# Mutating a minibinder against a Parachlamydia protein

The starting design is an 84-residue helical minibinder that rests mainly through its third helix on a DUF4143 domain-containing protein from Parachlamydia acanthamoebae.

Target sequence: MHTFNLSLNFGKLLENQVYLDLRRQKKEIFYYSTSEGYEIDFITKVREGQFEMIQVVWDKSDPLTFEREERALISAEKELGIKGRMIDYETYLKSFQTF

Starting binder: SEKLKELVDKQEGRTKKIENMSIEQLEKTIKRLSDEKKETLKAIKEADPSDEEAIMYQKIILLYAGLQSDQAFILLEELKEAQQ

The third helix runs from a hydrophobic patch around target Phe10 and Leu13, past Gln17, to the target's charged Asp21, Arg23, Arg24 and Lys26. The second helix reaches target Phe96 and Gln97. All structures and outcomes here are computed, and would need experiments to confirm them. Each trial mutates the working design, meaning the best binder so far.

1. What follows from changing valine 8 to aspartate and glutamine 71 to glutamate? Val8 has no stable target contact, and Gln71 grazes target Leu20. The pair is predicted to be strongly deleterious and is dropped. No reliable binding pose emerges. Acidic groups may be costly near hydrophobic target surface, though neither mutation is tested alone.

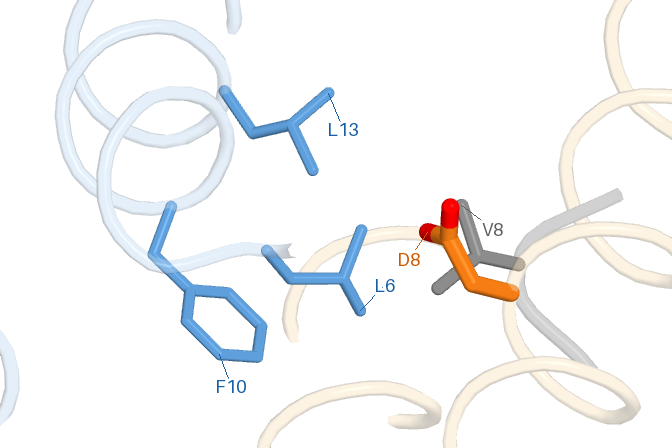
Valine 8 to aspartate near target Leu6, Phe10 and Leu13, with the old side chain gray, the new one orange and target residues blue. Each close-up shows one of several predicted models, with close polar atoms joined by dashes; only those that persist from model to model count as bonds in the text.

2. Binder Phe73 lies against target Arg24. How does phenylalanine 73 to tryptophan fare? It is predicted to be neutral, so phenylalanine stays. Tryptophan meets the same arginine, suggesting that the larger ring adds little.

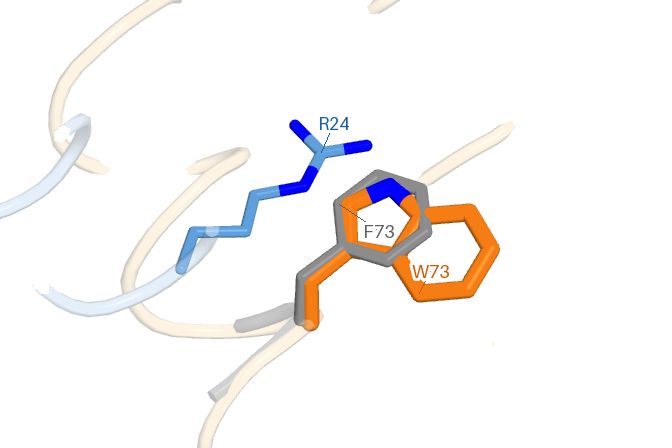
Phenylalanine 73 to tryptophan beside target Arg24.

3. What about leucine 41 to glutamate with glutamate 77 to isoleucine? Leu41 touches target Gln97, while Glu77 forms a salt bridge with target Lys26. The variant comes out behind in the prediction and is set aside. It cannot be placed confidently on the target, so contacts cannot show whether the added charge or the removed one is responsible.

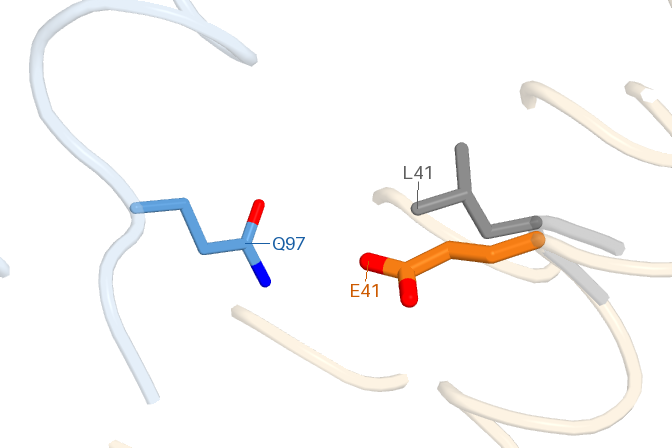
Leucine 41 to glutamate beside target Gln97.

4. Binder Tyr64 rests on target Leu13. What does tyrosine 64 to glutamine do? Predicted affinity is lower, and tyrosine stays. The pose becomes uncertain. A flexible polar amide probably covers the target leucine less well than an aromatic ring does.

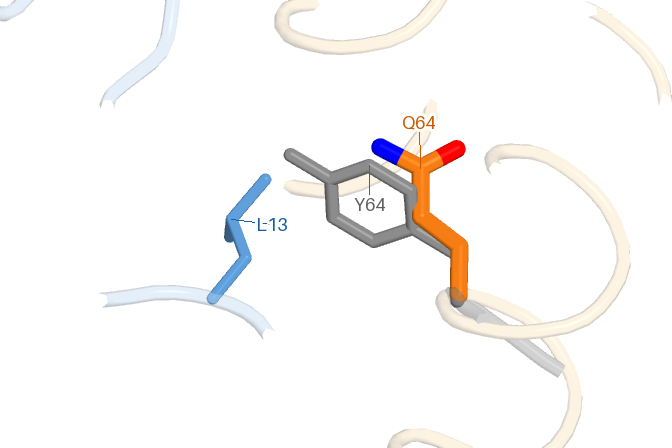
Tyrosine 64 to glutamine beside target Leu13.

5. How does the binder respond to aspartate 70 to histidine and glutamate 81 to serine? Asp70 hydrogen-bonds to target Gln17 and the Asp21 backbone, touches Leu20 and pairs with Arg24, while lying near Asp21's like charge. Glu81 just reaches target Lys26. The modelled interface deteriorates sharply, and both mutations are discarded. No dependable pose is found, perhaps because histidine's ring fits this polar junction poorly.

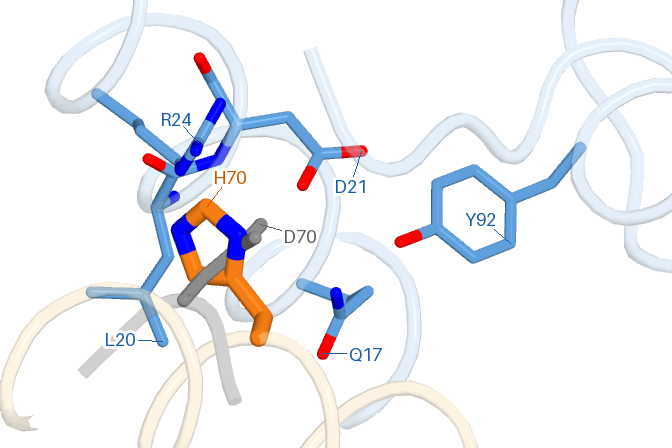
Aspartate 70 to histidine among target Gln17, Leu20, Asp21, Arg24 and Tyr92.

6. Returning to the ring on target Leu13, what comes of tyrosine 64 to phenylalanine? Predicted affinity is about the same, and the working design stands. Phenylalanine keeps that contact, while binder Lys37 gains target Phe99 and binder Leu62 loses target Phe96. Alongside the glutamine result, this suggests that the ring matters more than its hydroxyl.

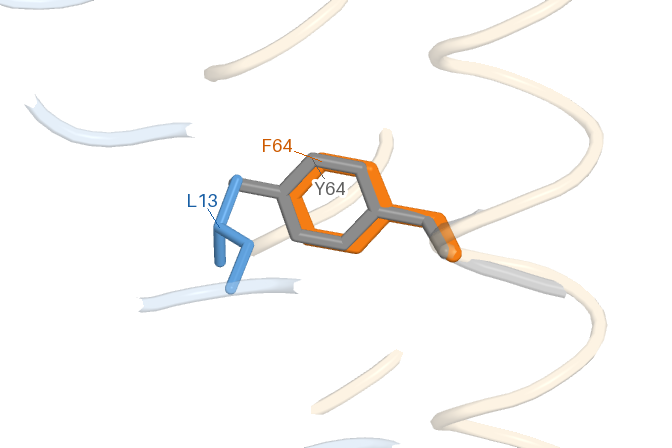
Tyrosine 64 to phenylalanine beside target Leu13.

7. Binder Lys59 contacts target Tyr89 and forms a salt bridge with Glu90, while binder Glu78 pairs with target Arg23. What happens with lysine 59 to arginine and glutamate 78 to arginine? The variant is far inferior by the score and is rejected. Its placement is unresolved. Repulsion between the new Arg78 and target Arg23 is plausible, although the bulkier Arg59 could contribute.

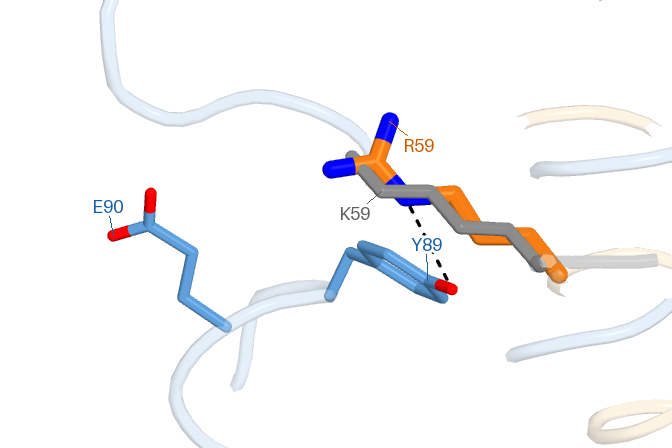
Lysine 59 to arginine beside target Tyr89 and Glu90.

8. Binder Gly66 skims target Gln17 and Phe96, and binder Ile74 lies against target Arg23 and Arg24. What results from glycine 66 to lysine and isoleucine 74 to leucine? The modelled interface improves greatly, and this becomes the working design. Lys66 lies against target Gln17, Phe96 and Phe99, forms a salt bridge with Asp21 and hydrogen-bonds to Tyr92. Leu74 keeps both arginine contacts. The pose shifts, bringing binder Val8 onto target Phe10 and binder Ile60 onto target Trp58, while binder Leu41 loosens from target Gln97. Lysine plausibly fills empty space and complements the target's acidic charge, but the two mutations are not separated.

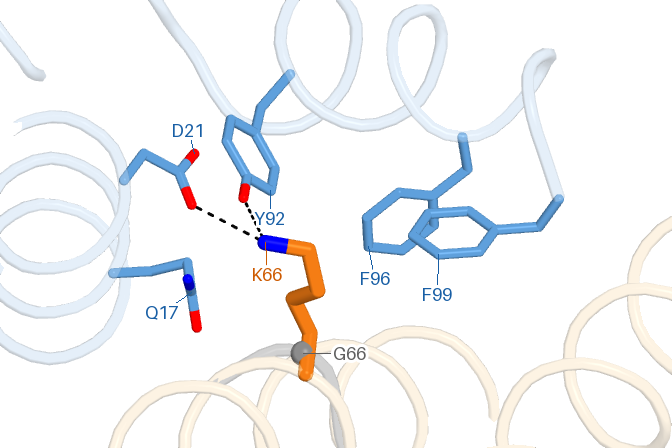
Glycine 66 to lysine among target Gln17, Asp21, Tyr92, Phe96 and Phe99.

9. What is the effect of leucine 67 to asparagine? Leu67 touches target Asn16, Gln17 and Leu20, with a backbone hydrogen bond to Gln17. The mutation is predicted to be beneficial and is kept. Asn67 retains that bond and now rests on target Leu13, while binder Lys66 loses its bond to target Tyr92. A small amide may suit these partly polar surroundings, though the contacts do not clearly explain the gain.

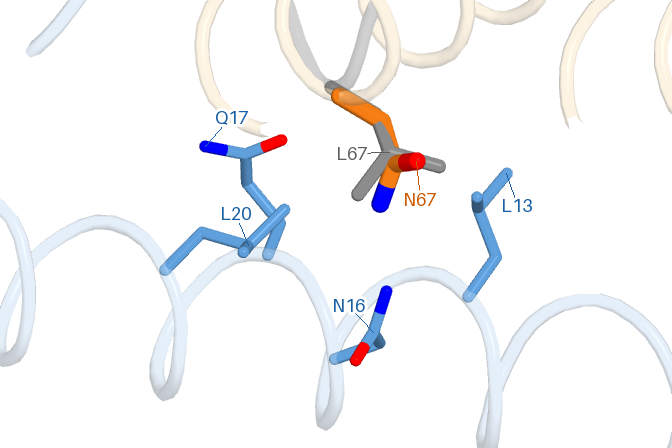
Leucine 67 to asparagine among target Leu13, Asn16, Gln17 and Leu20.

10. Binder Leu41 now only brushes target Gln97. How does leucine 41 to lysine compare? It comes out level in the prediction and is not adopted. Lys41 reaches target Phe96, and binder Lys5 meets target Phe4, but these contacts apparently add little.

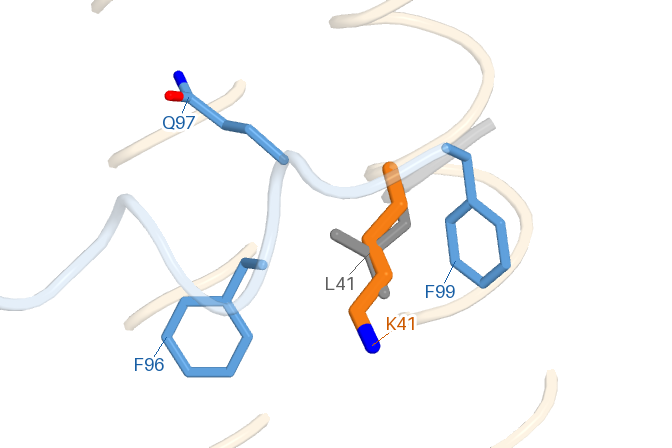
Leucine 41 to lysine near target Phe96, Gln97 and Phe99.

11. What do leucine 41 to serine, leucine 62 to valine and lysine 66 to tyrosine do together? Leu41 grazes target Gln97, Leu62 touches target Phe96, and Lys66 engages target Gln17, Asp21 and Phe96. Predicted affinity is lower, so none is kept. Ser41 has no lasting contact, Val62 hardly reaches target Tyr89, and Tyr66 keeps only target Gln17. Losing the Asp21 salt bridge and the Phe96 packing is a likely cause.

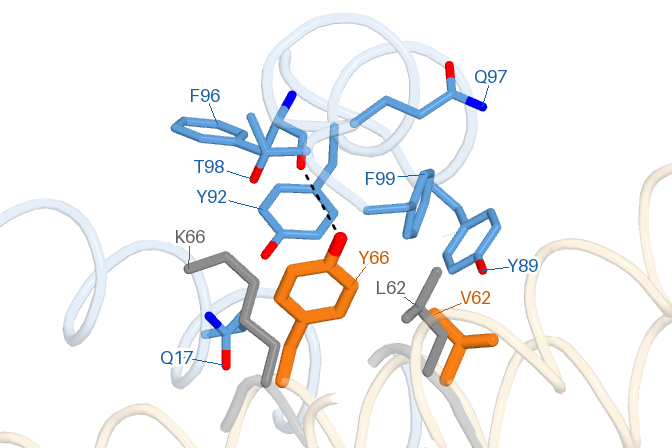
Lysine 66 to tyrosine and leucine 62 to valine, with target residues including Gln17, Tyr89, Tyr92 and Phe96.

12. Binder Phe73 still leans on target Arg24. How does phenylalanine 73 to tryptophan fare in the present working design? Again it is predicted to be neutral and is left out. The contact persists, so either ring seems adequate.

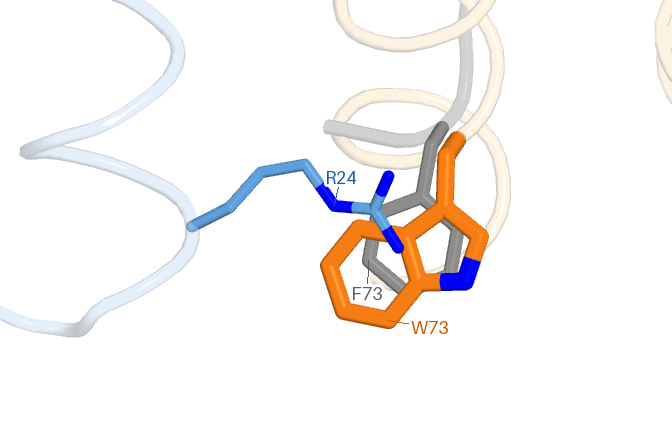
Phenylalanine 73 to tryptophan next to target Arg24.

13. What if leucine 4 to isoleucine and aspartate 70 to serine accompany phenylalanine 73 to tryptophan? Leu4 touches target Leu6 and Phe10, Asp70 engages target Gln17, Leu20 and Arg24, and Phe73 shares that arginine. The variant is about equal by the score and is not retained. In a shifted pose, Ile4 keeps target Phe10 and Trp73 keeps target Arg24. Ser70 still hydrogen-bonds to target Gln17 and touches Leu20. Relief from repulsion by target Asp21 may offset the lost salt bridge to Arg24.

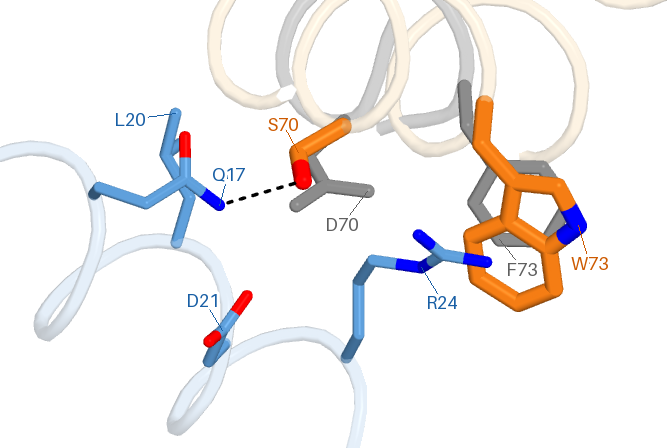
Aspartate 70 to serine and phenylalanine 73 to tryptophan near target Gln17, Leu20, Asp21 and Arg24.

14. What follows from aspartate 9 to glutamate, serine 34 to alanine and leucine 75 to lysine? None of the original residues consistently touches the target. Predicted affinity is essentially unchanged, and the working design stays. The replacements also lack stable contacts, which probably explains the result, although binder Leu41 regains target Gln97.

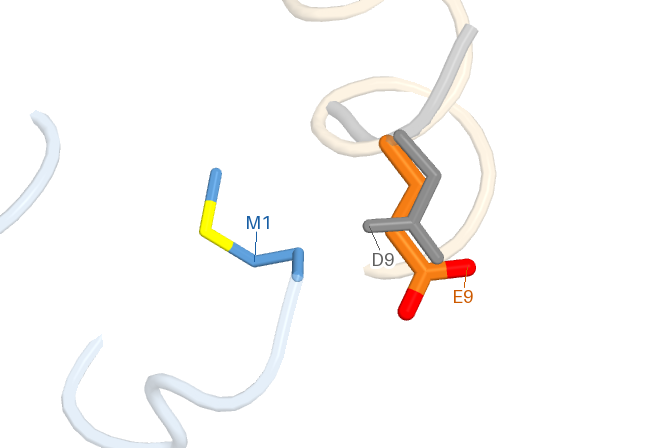
Aspartate 9 to glutamate, shown with target Met1.

15. How do asparagine 67 to leucine, aspartate 70 to tyrosine and phenylalanine 73 to lysine perform? The original three span target Leu13, Gln17, Leu20 and Arg24. The variant comes out far behind in the prediction and is discarded. No trustworthy pose remains. Leu67 undoes an earlier gain, Tyr70 may crowd its site, and Lys73 may repel target Arg24, but their shares are unknown.

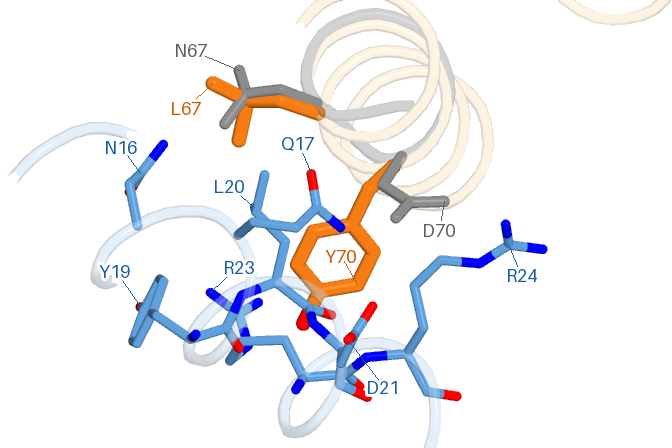
Aspartate 70 to tyrosine and asparagine 67 to leucine, overlaid on the earlier design's pose, with target residues including Asn16, Gln17, Leu20, Asp21 and Arg24.

16. What comes of serine 1 to glutamine, leucine 41 to methionine and leucine 74 to tyrosine? Ser1 has no regular partner, Leu41 skims target Gln97, and Leu74 rests on target Arg23 and Arg24. Predicted affinity is much lower, and all three are dropped. Gln1 and Met41 merely graze target Leu6 and Phe96, respectively. Tyr74 touches and hydrogen-bonds to target Arg23 but loses Arg24, suggesting that its ring fits less well than a branched aliphatic chain.

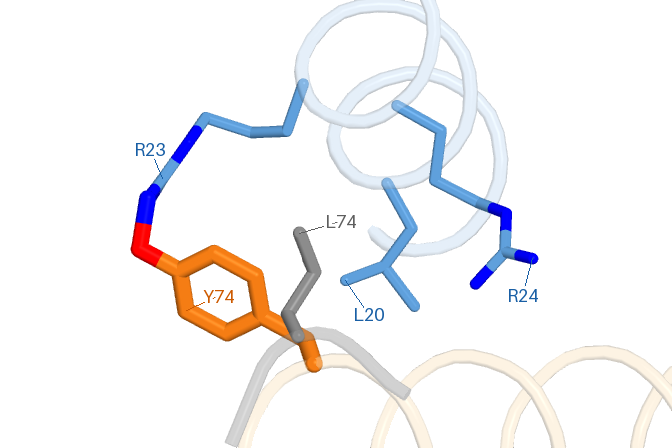
Leucine 74 to tyrosine near target Leu20, Arg23 and Arg24.

17. Binder Glu77 now makes only glancing contact with target Lys26. What does glutamate 77 to aspartate do? It is predicted to be neutral, so glutamate remains. The shorter acid has no stable partner, and there was probably little to lose.

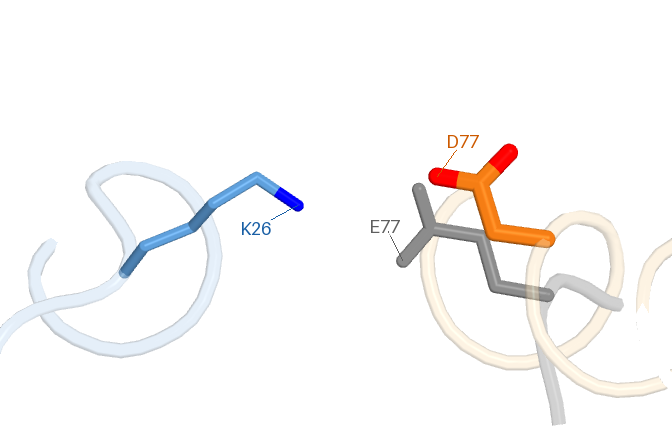
Glutamate 77 to aspartate near target Lys26.

18. What happens with leucine 4 to isoleucine, valine 8 to alanine and glutamine 71 to arginine? Leu4 touches target Leu6 and Phe10, Val8 shares that phenylalanine, and Gln71 rests on target Leu20. The variant is superior by the score and becomes the working design. Ile4 and Ala8 both contact target Phe10, while Arg71 keeps target Leu20 and adds a hydrogen bond to Asn16. Binder Lys59 and Leu63 gain backbone hydrogen bonds with target Tyr89, and Lys59 pairs with target Glu90. These polar links may outweigh some lost packing, though no single mutation can be credited.

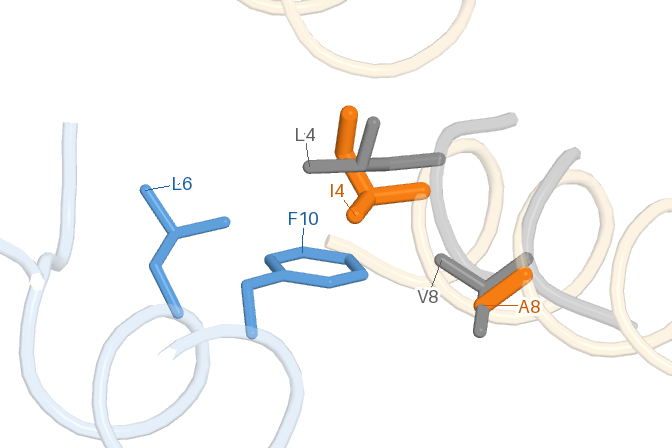
Leucine 4 to isoleucine and valine 8 to alanine near target Leu6 and Phe10.

The best design overall comes from trial 18, with predicted affinity far higher than at the start and a confidently modelled interface. It carries Ile4, Ala8, Lys66, Asn67, Arg71 and Leu74.

Final binder: SEKIKELADKQEGRTKKIENMSIEQLEKTIKRLSDEKKETLKAIKEADPSDEEAIMYQKIILLYAKNQSDRAFLLLEELKEAQQ

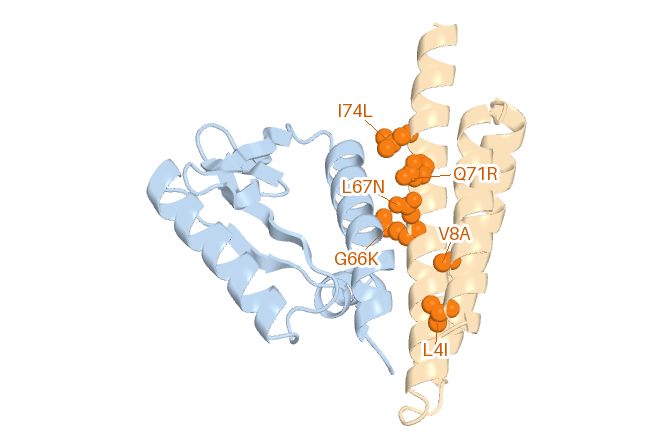
The whole final complex, with the target pale blue, the binder pale orange and side chains that differ from the start as orange spheres.

Against this target, the predictions favor a helix that is largely hydrophobic at one end and polar in the middle. Binder Met56, Ile60, Leu62, Leu63 and an aromatic residue at 64 cover the target surface around Phe10, Leu13, Trp58 and Phe96, joined by nonpolar side chains at 4 and 8. Binder Lys59 and Lys66 complement target Glu90 and Asp21. In the final model, binder Asn67, Asp70 and Arg71 share hydrogen bonds with the target's Asn16 and Gln17 pair, and position 70 appears to need a small polar residue more than a charge. An aromatic ring at 73 and a branched aliphatic chain at 74 suit the target's arginines.

The predictions disfavor glutamine at binder position 64 and prefer asparagine to leucine at 67. More tentatively, because these mutations come in combinations, they argue against acids at 8, 41 and 71, bulky rings at 66, 70 and 74, and positive charges at 73 and 78, facing target Arg24 and Arg23.